The starting design was a 64-residue minibinder that rested two helices and their connecting loop against the PBCV-specific basic adaptor domain-containing protein from Phycodnaviridae.

Target: MTTLYSMVVHLYKLKSGPKKFKAEFIDDKTKKKVKTVQFGARGYEDYTIHKDPERYRRYKDRHREKENWTRAGRHTAGFWSRWLLWSDPSFSKALKITEDKLGDKIVYKH

Starting binder: MSNGPVTQEDIDFLRRALRPLGDRKEEISERTPQSPEDEAEYAELFAISKRLREALARFKRQLA

Predicted starting complex, target first:
């Protein structure tokens, strides 16, 4: 495998506003933020909270047609919700899954 | 003569056509790692389903 990574993603849990999380894509060479994605509607339980397989299945059915869940979609809210919030009932496992789909390092900033 | 007005059968047909595309996209998205061939197939399916969803939206507006 030959991968030339120049991006690091900083992940924040937001304390207020309409979204629960923010992902900032940082160019490792220039240290500039090149993209920001906010995701996870506040007030809704995601899979890491409710842990209910039936709600997980319905989430996928509702979103799969309109969202790009591959790496090409990584700058969209749908990608981040799918992998970080709706892939595994364990947040730490979902974070690892997201990192693997993304192909870039994620630094979770509490 | 052109096609007649949109019917519920036309809408149902588009929904049925979308389902296997969504099933295949979901299957591809679950793979880890995804090959370049997987990503290319997903992108093609996404583009096809986008056109079908746009047609579906137009049909729904006409029938409403």
């Amino acid at each position: 495998m030959t991968t030339l990574y120049s991006m690091v993603v900083h992940l924040y849990k937001l304390k207020s506003g309409p979204k629960k999380f923010k992902a900032e894509f940082i160019d490792d060479k220039t240290k500039k933020k090149v993209k920001t994605v906010q995701f996870g509607a506040r007030g809704y339980e995601d899979y890491t909270i409710h842990k209910d397989p039936e709600r997980y299945r319905r989430y996928k059915d509702r979103h799969r047609e309109k969202e790009n869940w591959t790496r090409a979609g990584r700058h969209t809210a749908g990608f981040w919700s799918r992998w970080l919030l709706w892939s595994d009932p364990s947040f730490s496992k979902a974070l690892k899954i997201t990192e693997d789909k993304l192909g870039d390092k994620i630094v979770y900033k509490h | 003569m052109s096609n007649g007005p949109v019917t519920q059968e036309d809408i149902d047909f588009l929904r049925r056509a979308l389902r296997p595309l969504g099933d295949r996209k979901e299957e591809i998205s679950e793979r880890t790692p995804q090959s370049p061939e997987d990503e290319a197939e997903y992108a093609e399916l996404f583009a096809i389903s986008k056109r079908l969803r746009e047609a579906l939206a137009r049909f729904k507006r006409q029938l409403a």

The binder's first helix faced the target's basic K60, R64, R82 and K101, while its second lay along target residues E65 to T70, which run from a helix into a loop. All structures and outcomes here were computed, not measured. Each round made substitutions in the parent, the best binder up to that point.

In round 1, the D23→E, E26→I variant was predicted to engage the target far less strongly than the parent. Both original residues had formed salt bridges with target R64, and E26 another with K60. The variant could not be placed reliably. Isoleucine cannot pair with a charge, a plausible cost, though the two substitutions were not separated.

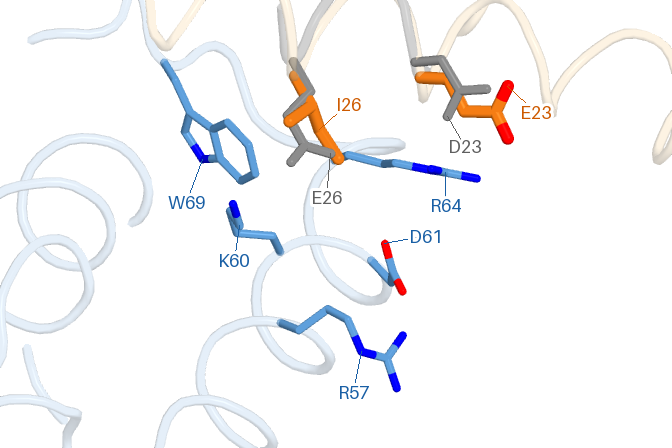
Binder D23→E and E26→I near target K60 and R64, with old side chains gray, new ones orange and target residues blue. Here and below, any dashes link polar atoms that lie close in one sampled model; the text counts only contacts that most of the models share.

Against the parent, the F46→Q variant of round 2 roughly tied on predicted affinity. In the second helix, phenylalanine had packed against target K66, E67 and N68. Glutamine instead hydrogen-bonded to the K66 backbone, apparently an even trade. The parent was kept.

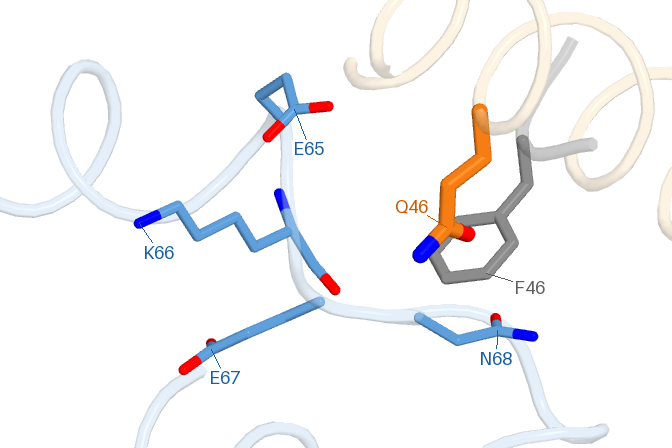
Binder F46→Q beside target K66, E67 and N68.

By the model's reckoning, round 3's R19→N, S29→I, Y42→T variant was a far weaker binder, with no dependable placement. Binder R19 had bonded through backbone to target R64, S29 had nestled against W69, and Y42 had gripped the E67–T70 loop. No single substitution could be blamed.

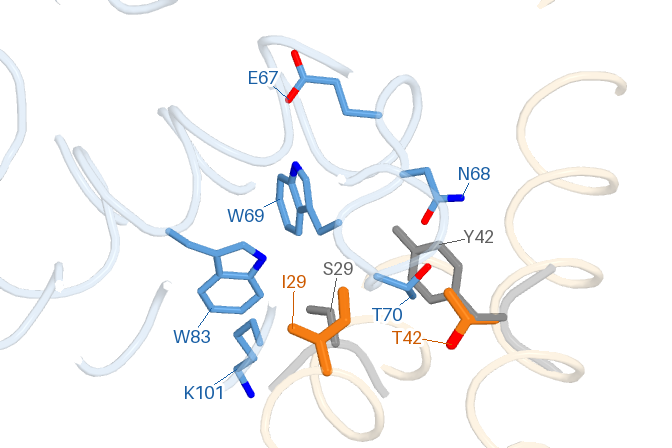
Binder S29→I and Y42→T around target N68, W69 and T70.

In round 4, G22→T with R53→Q appeared to leave the modelled binder worse at binding. Threonine added packing against target R64 and E65, where glycine had scarcely reached. Glutamine kept arginine's hydrogen bond to the E65 backbone but lost its packing on K66, which may have outweighed the gain.

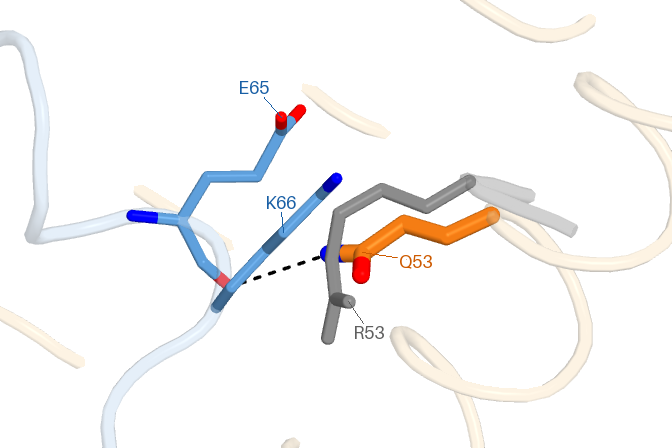
Binder R53→Q beside target E65 and K66.

E30→V, in round 5, was predicted to disfavor binding. From the first helix, glutamate had formed salt bridges with target K60 and R82. The valine variant's position was uncertain, but a hydrocarbon side chain could supply neither interaction.

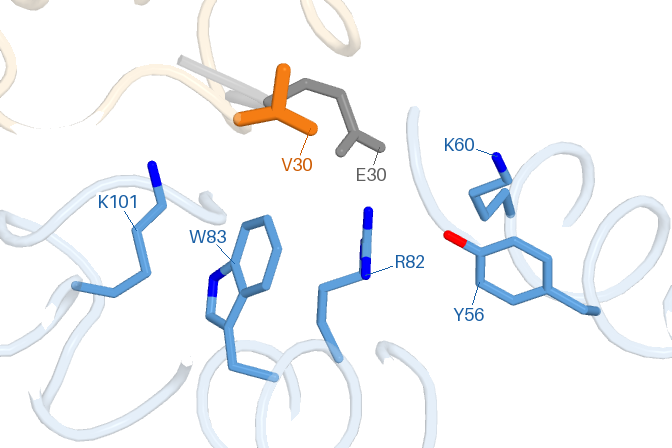
Binder E30→V near target K60, R82 and K101.

Round 6 tried E30→Q, probably a worse binder according to the model. Glutamine retained the backbone hydrogen bond with target K101 but lost both salt bridges. Since it has nearly glutamate's shape, the negative charge seemed to be what mattered.

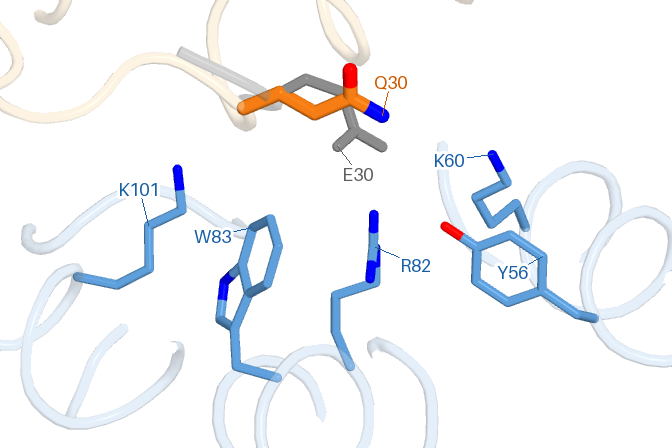
Binder E30→Q near target K60, R82 and K101.

The E30→R, Y42→M, F46→E variant of round 7 was computed to engage the target far less strongly, and found no convincing fit. Arginine brought positive charge to a site facing target K60 and R82, while the other substitutions removed both rings lying against the target's loop. Either could have hurt.

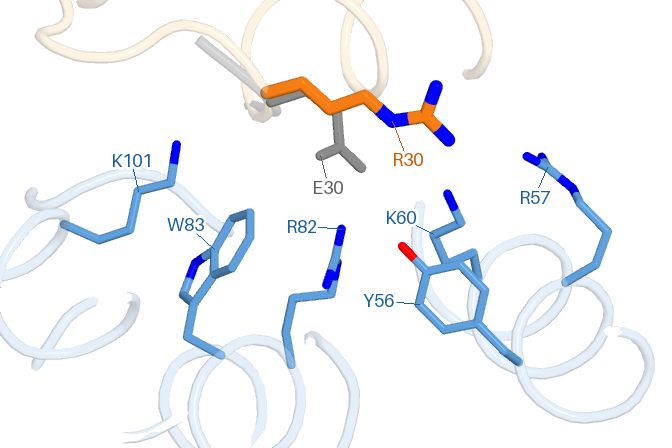
Binder E30→R near target K60 and R82, with the variant laid onto the parent's pose.

Against the parent, round 8's K25→I, S29→F, T32→Y variant lost heavily on predicted affinity and could not be positioned with confidence. Binder K25 had hydrogen-bonded to the backbone of target R64 and E65, and S29 and T32 to K101. Lost polar contacts or crowding by the rings might explain it.

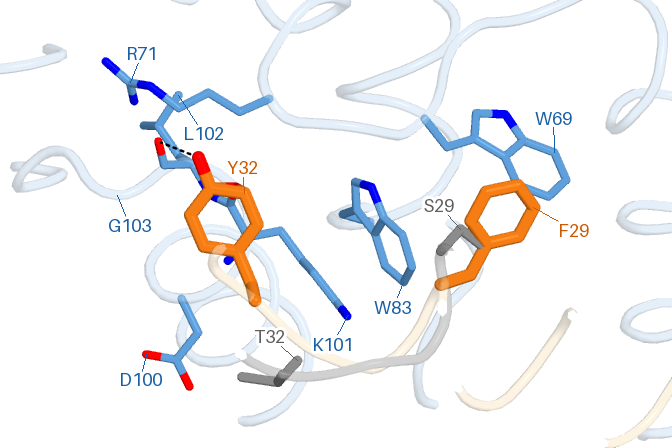
Binder S29→F and T32→Y near target W69 and K101.

By the model's reckoning, Y42→F with S49→D made a weaker binder in round 9, with an unresolved binding mode. Phenylalanine lacks the hydroxyl available for bonding to the target's E67 and W69 backbone. Aspartate put negative charge where serine had grazed target E65, possibly causing repulsion.

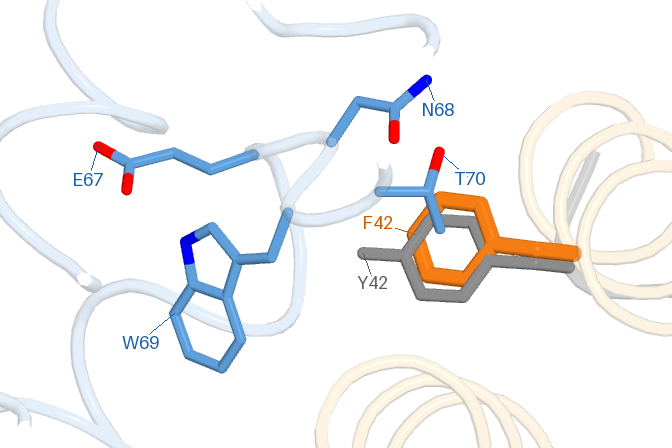
Binder Y42→F beside target E67, N68, W69 and T70.

In round 10, D23→H appeared to leave the modelled binder better at binding. Histidine gave up a salt bridge with target R64 and packed against it instead, as flat rings often do with arginine. Elsewhere, binder K25 and S49 gained hydrogen bonds to the backbone of target E67 and E65, respectively, and binder E26 gained packing on W69. The benefit may therefore have come from better seating overall. This variant became the parent.

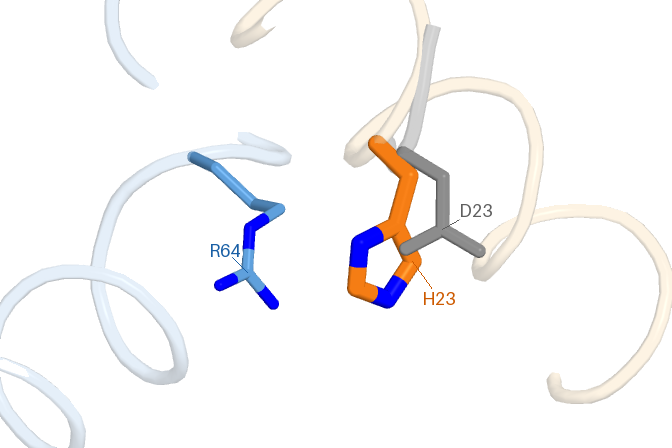
Binder D23→H beside target R64.

Together, H23→E, E26→D and Q34→F were predicted to disfavor binding in round 11. Glutamate hardly reached target R64. The shorter aspartate kept its salt bridge to R64 but lost K60 and W69. Phenylalanine in the binder's loop added packing on target T70, R71 and K101, which apparently did not compensate.

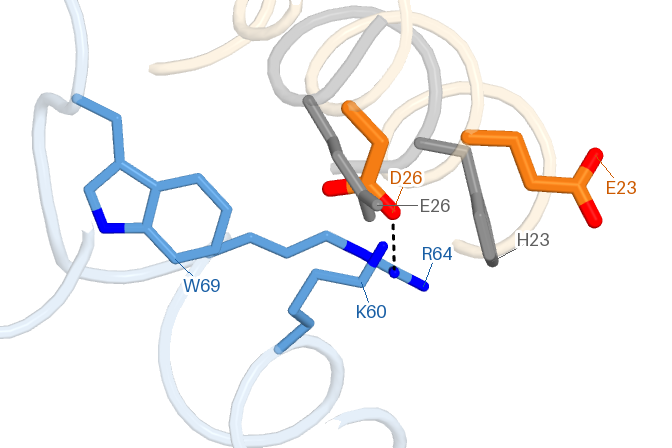
Binder H23→E and E26→D near target K60, R64 and W69.

Round 12 introduced S29→W, which the model judged a far worse binder and could not seat reliably. Serine had lain against target W69, with a backbone hydrogen bond to K101. Tryptophan was probably too large, consistent with the earlier variants carrying isoleucine or phenylalanine here.

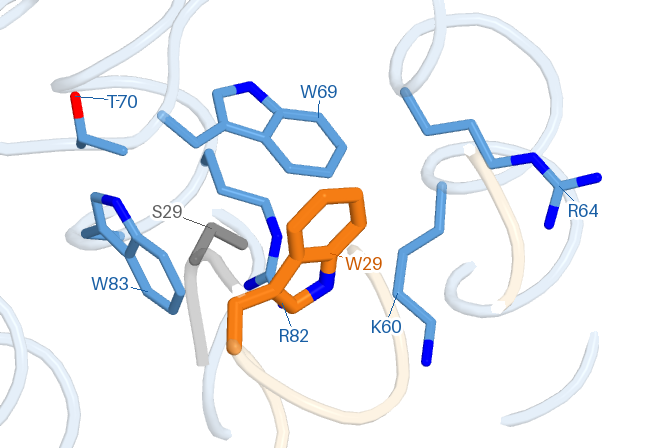
Binder S29→W near target W69, T70 and W83.

The L18→V, E30→D, F46→Q variant of round 13 was predicted to engage the target more strongly than the parent. Valine packed on target E65, which leucine had only brushed. Aspartate lost the salt bridge to K60 but kept that to R82, preserving the charge that valine and glutamine had lacked at position 30. Q46 again traded ring packing for a hydrogen bond to the target's K66 backbone. The credit could not be divided, and all three were carried forward.

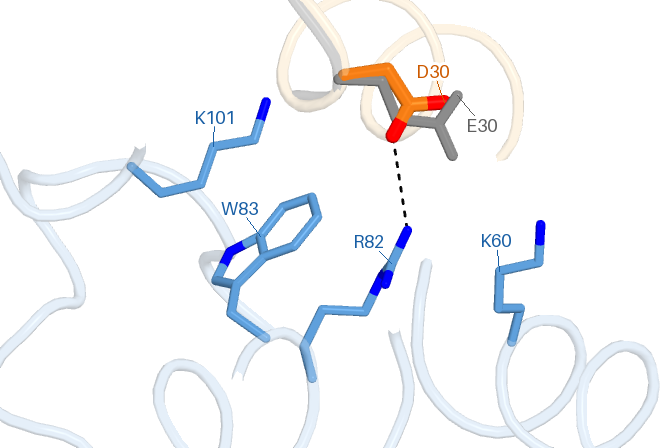
Binder E30→D near target K60, R82 and K101.

Against this parent, round 14's Y42→T variant lost on predicted affinity. Threonine still touched target T70 but gave up packing on N68 and both hydrogen bonds to the loop backbone. Binder E26 also lost packing on target K60 and R64, suggesting that the large residue had helped seat both helices.

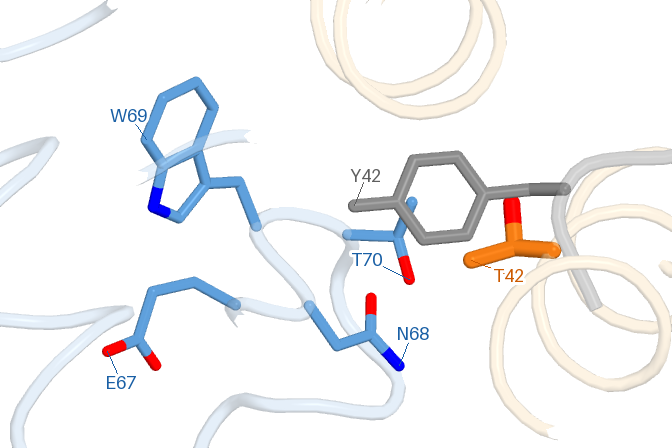
Binder Y42→T beside target E67, N68, W69 and T70.

By the model's reckoning, K25→A gave a far weaker binder in round 15, without a trustworthy placement. Lysine had hydrogen-bonded to the backbone of target R64, E65 and E67. Its amine likely capped the exposed carbonyls at the end of that helix, which alanine cannot do.

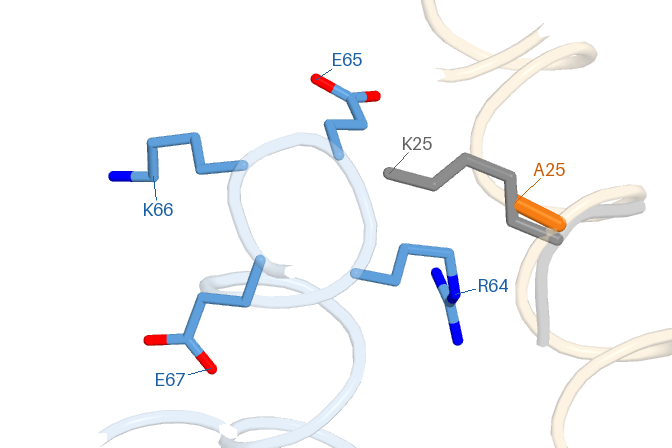
Binder K25→A beside target R64, E65 and E67.

In round 16, V18→L with Y42→F appeared to leave the modelled binder better at binding, and both were kept. The restored leucine made little contact with target E65. Phenylalanine lost tyrosine's hydrogen bonds but still packed on N68 and T70, while binder S29 gained packing on target T70 and Q34 bonded to the R71 backbone. With other contacts lost too, the structure did not fully explain the gain. The hydroxyl seemed dispensable here, so round 9's loss may have reflected S49→D or the different parent.

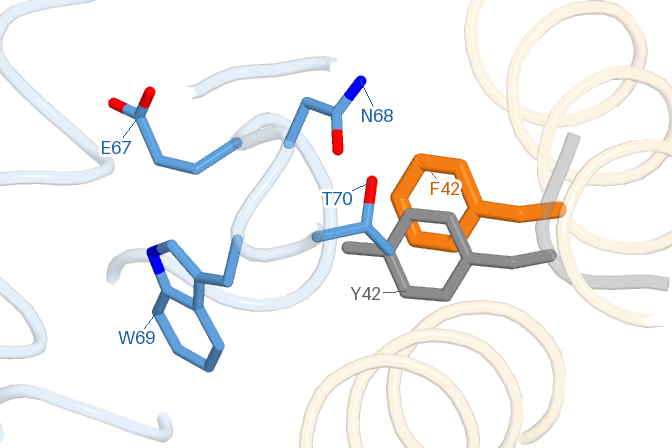
Binder Y42→F against target N68 and T70, with E67 and W69 nearby.

That variant was the best overall. It carried D23→H, E30→D, Y42→F and F46→Q, and was predicted to bind far better than the start, with a confidently modelled interface.

Final binder: MSNGPVTQEDIDFLRRALRPLGHRKEEISDRTPQSPEDEAEFAELQAISKRLREALARFKRQLA

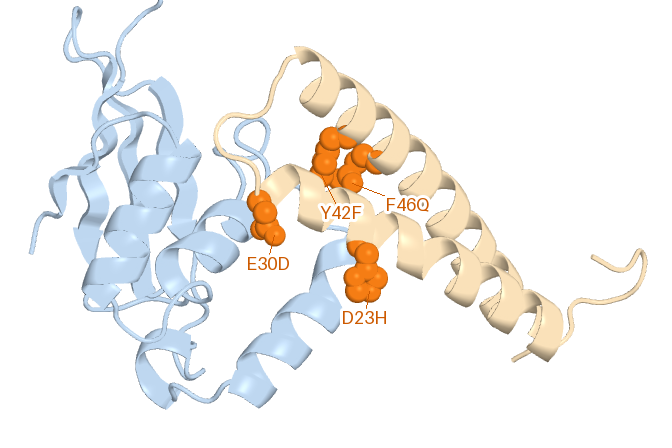
The final complex, with the target pale blue, the binder pale orange and side chains that differ from the start as orange spheres.

For this target, the predictions favored a first helix with lysine at 25 to bond the backbone around target E65, a small residue at 29 against W69, and an acid at 30 for R82. Histidine at 23 suited target R64, and glutamate at 26 reached both K60 and R64, although it was never changed alone. On the second helix, they favored an aromatic ring at 42 against target N68 and T70, and accepted either phenylalanine or glutamine at 46. They argued against truncating binder positions 25 or 42, adding bulk at 29 or neutralizing 30, and more tentatively against an acid at 49.